Side-chain substitutions in a minibinder directed at a Rhizoctonia solani BTB domain

The target was a BTB domain-containing protein from the fungus Rhizoctonia solani, possibly represented here by a single domain. The site comprised an exposed strand, neighbouring helices and loops, and the N-terminal segment. No binding was measured: every structure was predicted, and every outcome was inferred from those predictions.

Target sequence: MLSYNALISSSPPNPQVPNAPTSTNPQEVLPSYDFVGTIIKLQVNDVVFRIPEPQISKFASLKKLVEDARKADPHNLTLTITVRDTSELASDFLSTFSLFDTLVGLVDSSTESLISAARISTKYDYPKLRTLCIQELEKRTIGTMDRLRIGRTLGLTSWEDRACKELSERAEMITREEMLALGVDAYFQVASAREKQLRDERYPPKPTFNWRRDED

Starting sequence of the 92-residue binder: MNEEDRGRKPSEYLFFDYRGNLFVVRVYPFRDGDERLLRGYLNLPNLAGGEPRSATIVVLDDEDAFPVIEAAARAAVARVYAADDARRRRRR

Predicted structure:
Amino acid sequence: MLSYNALISSSPPNPQVPNAPTSTNPQEVLPSYDFVGTIIKLQVNDVVFRIPEPQISKFASLKKLVEDARKADPHNLTLTITVRDTSELASDFLSTFSLFDTLVGLVDSSTESLISAARISTKYDYPKLRTLCIQELEKRTIGTMDRLRIGRTLGLTSWEDRACKELSERAEMITREEMLALGVDAYFQVASAREKQLRDERYPPKPTFNWRRDED
Amino acid sequence: MNEEDRGRKPSEYLFFDYRGNLFVVRVYPFRDGDERLLRGYLNLPNLAGGEPRSATIVVLDDEDAFPVIEAAARAAVARVYAADDARRRRRR
């Protein structure tokens, strides 16, 4: 069996990888890469994503980076763009790009993947994906403090309000860690609601009297 | 999956489109003696509902590596779809 530049190992036997390059002809190497779609190299810290340009272009912010890179080097067939925010995680981009696989679908995706994709689509401006991810997240069971954090990250005030309402109504006291995560304004809101609830339980509002007395 | 790659982060991810679906090859560098190589792992589509399958692609780590990985990965995916297409025709 002839050994090509690649070995595919699944059900078939694993053929030997040749020691010599399959081709040294520059014409076979360089011109063979003239297919229709352009591959963009997206650098996220120490990881490189090689992804078709149409998929990158769905994110308006990334599309602009590609356009800018193309202007700077119009003859380069393989453009590299770099995420400037070094705090970004390659795993978040992996989760986001992996949701484009229609065989998996959003329903089958983990909650963590949906959160990552919603965050990336928000920051890099892909509103359709953001909306779809949030709609699916609405169907998931998410812990109260996670709902607060996610709501703040994605700008979802209804999520923040629900988290605060849950903290106001639960039996357990608010922990120090929860207080710090809430911040002063949200903690004040939650604590005030909890105090009112305790006051109303101890001093119930007087019932409206609707008595009838028979003179008989 | 090769033992030396287990638990390690891939150095690169190669995405390609096939029939409107986006597939990914996880790519790891390795050495065999003096040779620098790349090993790619691709999860194949499970169209027939059987046991999940994957493909492993090994190439020399040179300037042609990623076009070759993509071509091999695309061929593997295409074979799965061709088998599924044949199954659908027989059910007609």

In the starting model, the binder's first strand paired with the target, Ser11, Tyr13 and Phe15 making backbone hydrogen bonds to target Val48 and Arg50. Each variant was compared with the template, the best design up to that point. All substitutions were in the binder.

The first variant combined leucine 47 to isoleucine with phenylalanine 66 to threonine, and predicted affinity decreased sharply. Leu47, in a loop, had only grazed target Leu103, whereas the helical Phe66 had packed against target Arg50. The variant had no reliable pose. Losing an aromatic face against arginine was a plausible cause, although the substitutions were not separated.

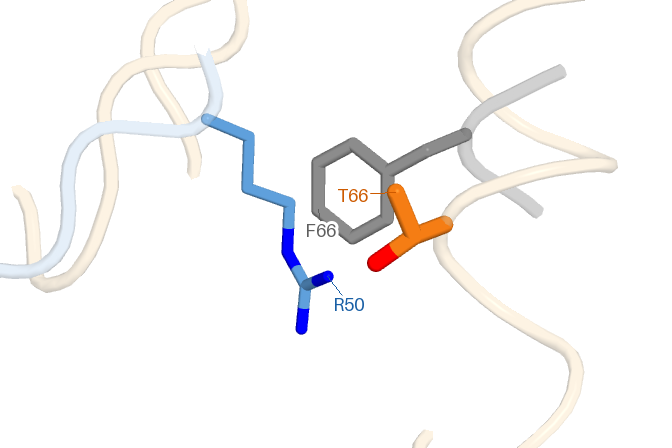
Phenylalanine 66 to threonine beside target Arg50, with the old side chain gray, the new one orange and target residues blue. Throughout, dashed lines are the polar contacts of just the one model drawn; some don't hold up in repeat predictions, and the text doesn't count them.

Arginine 53 to valine, together with valine 59 to isoleucine, was predicted to be beneficial. Arg53, in a loop, had brushed target Ser10 and Ser11; in a shifted pose, Val53 packed against target Tyr4. Position 59, on the fourth strand, lost its contact with target Ala6. A compact hydrophobic group may have suited the tyrosine ring, but either substitution could have been responsible. This variant became the template.

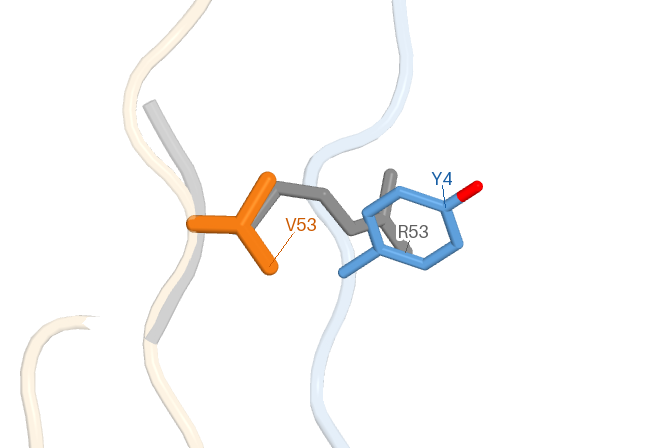
Arginine 53 to valine near target Tyr4, with the old binder laid onto the new pose.

With valine 68 to threonine and alanine 83 to valine, the binder was less likely to bind, by the model. Neither helical position had held a steady contact, and Thr68 only skimmed target Ser3 and Ala6. The pose moved, costing binder Asn21 its hydrogen bond to target Thr102 and binder Phe23 its packing on target Leu103. The harm may therefore have been indirect, and the template was retained.

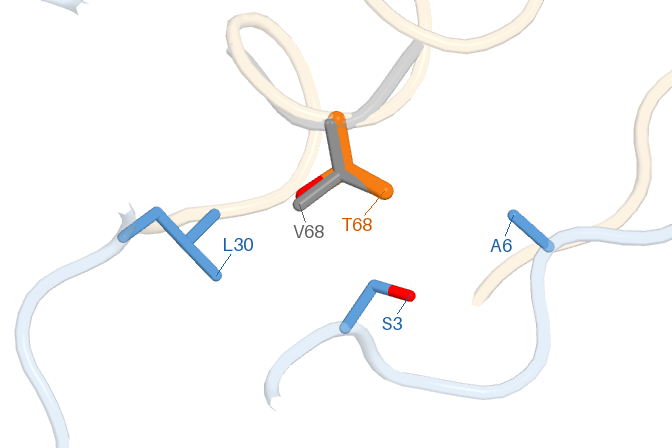
Valine 68 to threonine with target Ser3, Ala6 and Leu30, the old binder laid onto the new pose.

Proline 10 to valine and leucine 60 to glutamine were jointly predicted to be harmful. Loop position 10 exchanged a glancing contact with target Val47 for one with Asp46, while strand position 60 lost its light touch on target Ser11 and Pro12. Binder Pro45 and Leu47 gained packing on target Leu103, so contacts alone did not explain the result. Proline's rigidity may have helped to position the pairing strand.

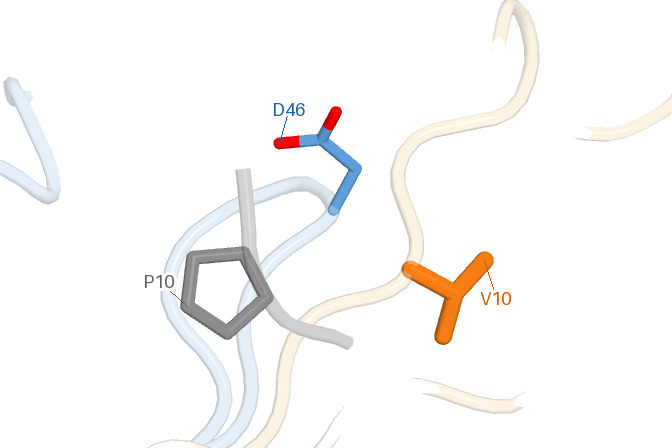
Proline 10 to valine near target Asp46, with the old binder laid onto the new pose.

Serine 54 to leucine with valine 58 to threonine left predicted affinity essentially unchanged. On the fourth strand, Ser54 had lightly touched target Tyr4, Asn5 and Ala6, and Val58 target Ser9. These contacts disappeared, as did the packing of binder Phe23 on target Leu103, suggesting that they contributed little. The template stayed as it was.

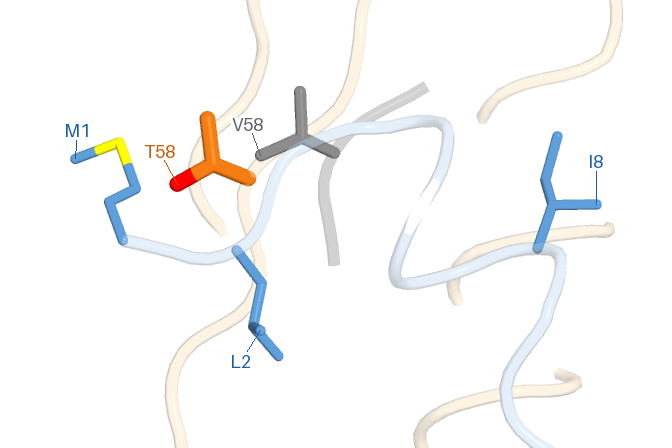
Valine 58 to threonine with target Met1, Leu2 and Ile8.

The pairing of asparagine 21 to valine with alanine 55 to valine was predicted to be neutral. On the second strand, Val21 gave up the hydrogen bond to target Thr102 but kept the packing on Leu103 and added Asp101. Position 55 moved its faint contact from target Ala6 to Ile8 and Ser9, and binder Leu47 settled against target Leu103. New packing may have offset the lost bond; neither substitution was kept.

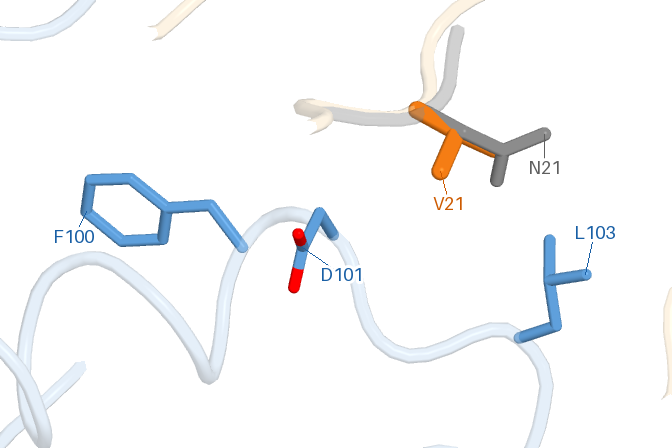
Asparagine 21 to valine with target Phe100, Asp101 and Leu103, the old binder laid onto the new pose.

Glutamate 12 to isoleucine, accompanied by proline 45 to glutamine, was predicted to be strongly deleterious. Glu12, on the pairing strand, had packed on target Val48 and formed a salt bridge with Arg50, while the loop residue Pro45 had scarcely reached target Leu103. The model could not place the variant with confidence. Removal of the negative charge was the likelier cause, though an effect of the proline could not be excluded.

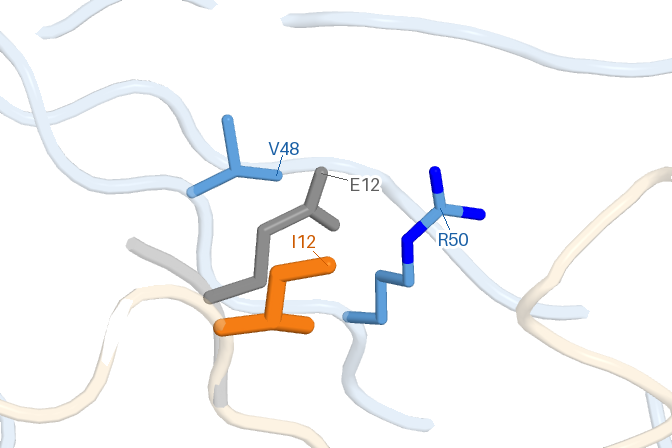
Glutamate 12 to isoleucine with target Val48 and Arg50, the variant laid onto the earlier pose.

Serine 11 to tyrosine alone made the binder far less likely to bind, by the model. Ser11 had hydrogen bonded through its backbone to target Val48, and no dependable pose remained after the substitution. Because tyrosine offers the same backbone groups, its bulky ring probably obstructed the close approach that strand pairing requires.

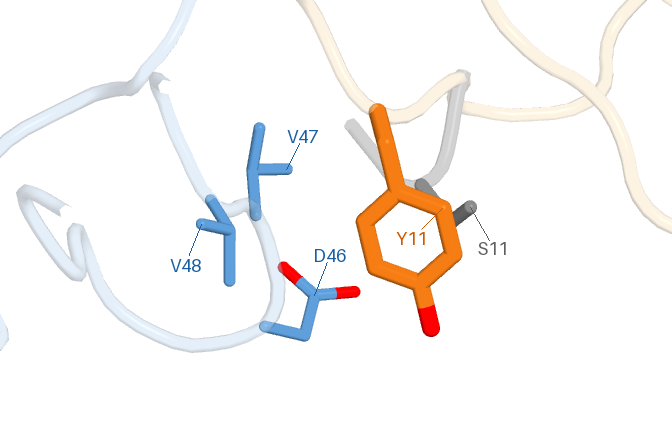
Serine 11 to tyrosine with target Asp46, Val47 and Val48, the variant laid onto the earlier pose.

When asparagine 21 to tyrosine was combined with threonine 56 to methionine, predicted affinity decreased. Tyr21 packed on target Thr102 but lost both the hydrogen bond to it and the packing on Leu103, which valine had preserved. Met56, on the fourth strand, lost a marginal contact with target Ala6. Position 21 may have favored smaller residues, although the methionine could also have been at fault.

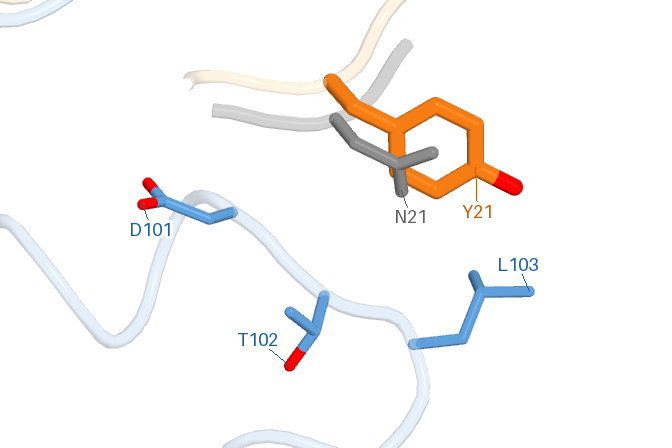
Asparagine 21 to tyrosine with target Asp101, Thr102 and Leu103.

Leucine 14 to phenylalanine, on the pairing strand, was predicted to be harmful. Leu14 had packed on target Arg50; Phe14 did so too and additionally reached target Ile39. The extra contact did not account for the decrease, but the pose shifted, perhaps because the rigid ring crowded the arginine's surroundings.

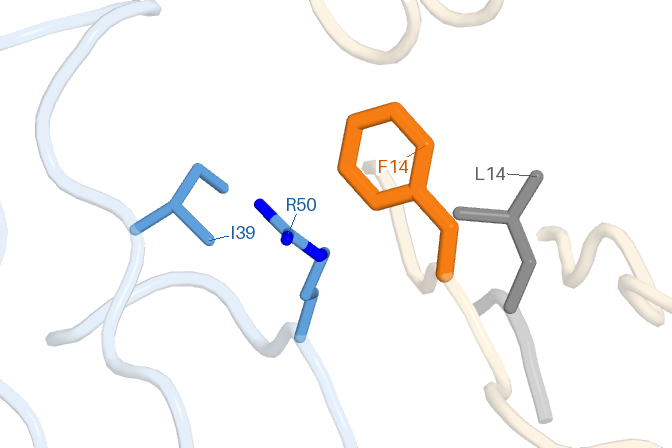
Leucine 14 to phenylalanine with target Ile39 and Arg50.

Predicted affinity increased with glutamate 12 to aspartate. The shorter side chain no longer packed on target Val48 but maintained the salt bridge to Arg50 in an adjusted pose. Considered alongside the isoleucine variant, this suggested that charge mattered more here than hydrophobic contact, and aspartate may have held that charge with less flexibility. Asp12 was carried into the template.

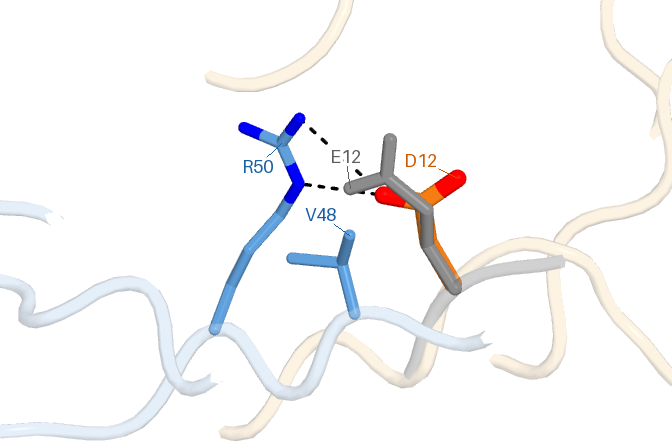
Glutamate 12 to aspartate with target Val48 and Arg50, the old binder laid onto the new pose.

Leucine 22 to tryptophan and aspartate 64 to glutamate were together predicted to be helpful. In the template, Leu22 on the second strand had packed only on target Asp101. Trp22 also covered target Pro52, Gln55 and Phe100, which leucine had reached in the starting pose, and made a backbone hydrogen bond to Asp101. The broad indole ring plausibly filled this patch better. Helical position 64 had no steady contact before or after, but neighbouring binder Glu63 gained salt bridges to target Lys41 and Arg50. Credit could not be divided, and both substitutions entered the template.

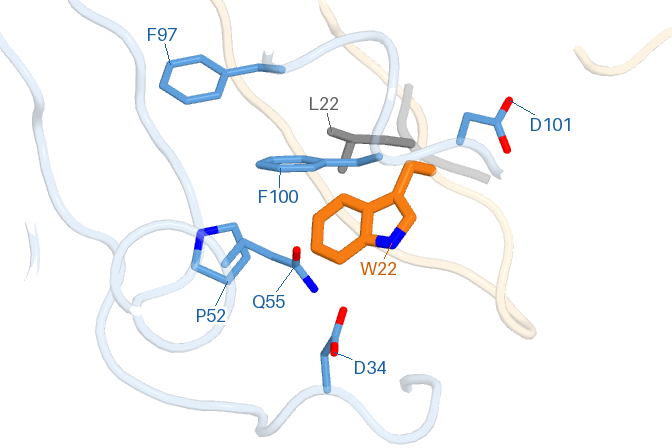
Leucine 22 to tryptophan with target Asp34, Pro52, Gln55, Phe97, Phe100 and Asp101.

Phenylalanine 15 to lysine produced a large decrease in predicted affinity. Phe15 had packed against target Ile51 and Phe97 while its backbone paired with Arg50, and the variant yielded no convincing pose. Lysine presumably both removed the aromatic packing and placed a charge against a hydrophobic surface.

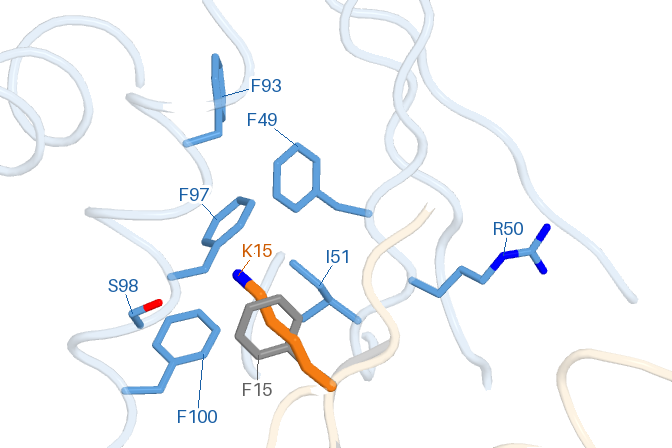
Phenylalanine 15 to lysine with target Phe49, Arg50, Ile51, Phe93, Phe97, Ser98 and Phe100, the variant laid onto the earlier pose.

Threonine 56 to serine was predicted to be harmless but brought no gain. Thr56 had only fleetingly met target Leu7, Ile8 and Ser9, and Ser56 made no steady contact. The threonine methyl group thus seemed dispensable, though the template was left unchanged.

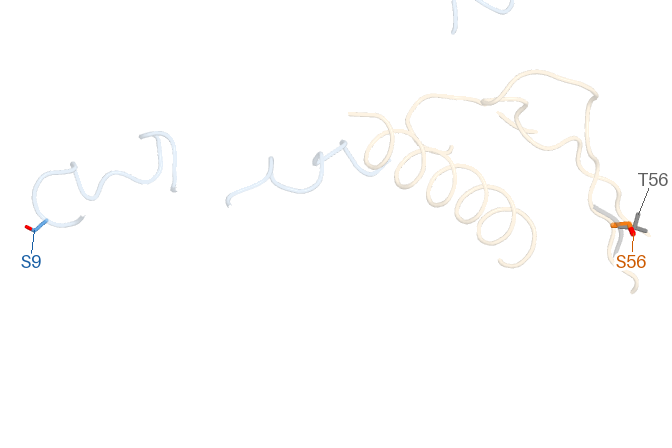
Threonine 56 to serine near target Ser9.

After arginine 90 to tyrosine, the binder was about as likely to bind as before, by the model. Neither side chain, near the C-terminal end of the helix, engaged the target steadily, which probably explained the indifference to charge. The substitution was not adopted.

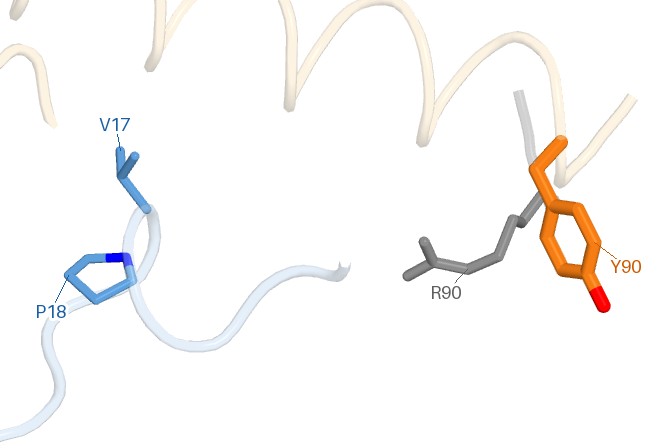
Arginine 90 to tyrosine with target Val17 and Pro18.

Alanine 82 to threonine was predicted to be neutral and was not retained. This helical position lacked a stable target contact in both models, so the added hydroxyl apparently had no partner across the interface.

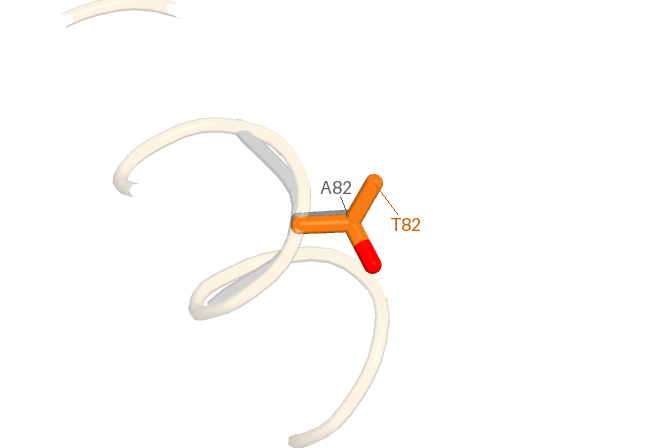
Alanine 82 to threonine, with the old binder laid onto the new pose and no target residue close enough to draw.

The best design overall carried Asp12, Trp22, Val53, Ile59 and Glu64. It had a confidently modelled interface and was predicted to be far more likely to bind than the starting design.

Final sequence: MNEEDRGRKPSDYLFFDYRGNWFVVRVYPFRDGDERLLRGYLNLPNLAGGEPVSATIVILDDEEAFPVIEAAARAAVARVYAADDARRRRRR

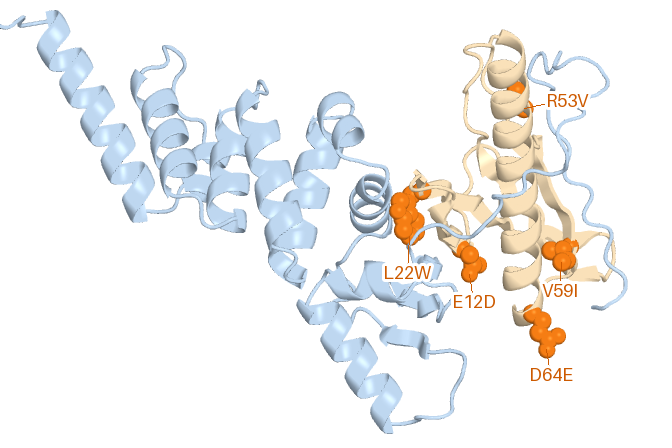
The final complex, with the target pale blue, the binder pale orange and side chains that differ from the start as orange spheres.

Taken together, the predictions favored a binder strand paired with target Val48 and Arg50, with a small residue at binder position 11, aspartate at 12, leucine rather than phenylalanine at 14, and phenylalanine at 15 against target Ile51 and Phe97. Target Arg50 appeared central, receiving salt bridges from binder Asp12 and Glu63 and packing from binder Phe66. A large aromatic at binder position 22 appeared to suit the patch around target Pro52 and Phe100. Binder Lys9, bridging to target Asp46, and Tyr13, against target Val47, Phe49 and Leu94, supported the modelled interface but were never varied.

Small or aliphatic binder residues met the target's N-terminal segment, with Ile59 and Val68 on Tyr4 and Ala55, Ile57 and Ala76 on Ile8, although these contacts varied with the pose. The predictions disfavored bulk at binder position 11 and a positive charge at 15 and, less certainly, loss of the acid at 12 or the ring at 66. The proximity of like charges on binder Asp17 and target Asp34 remained an untested possible liability.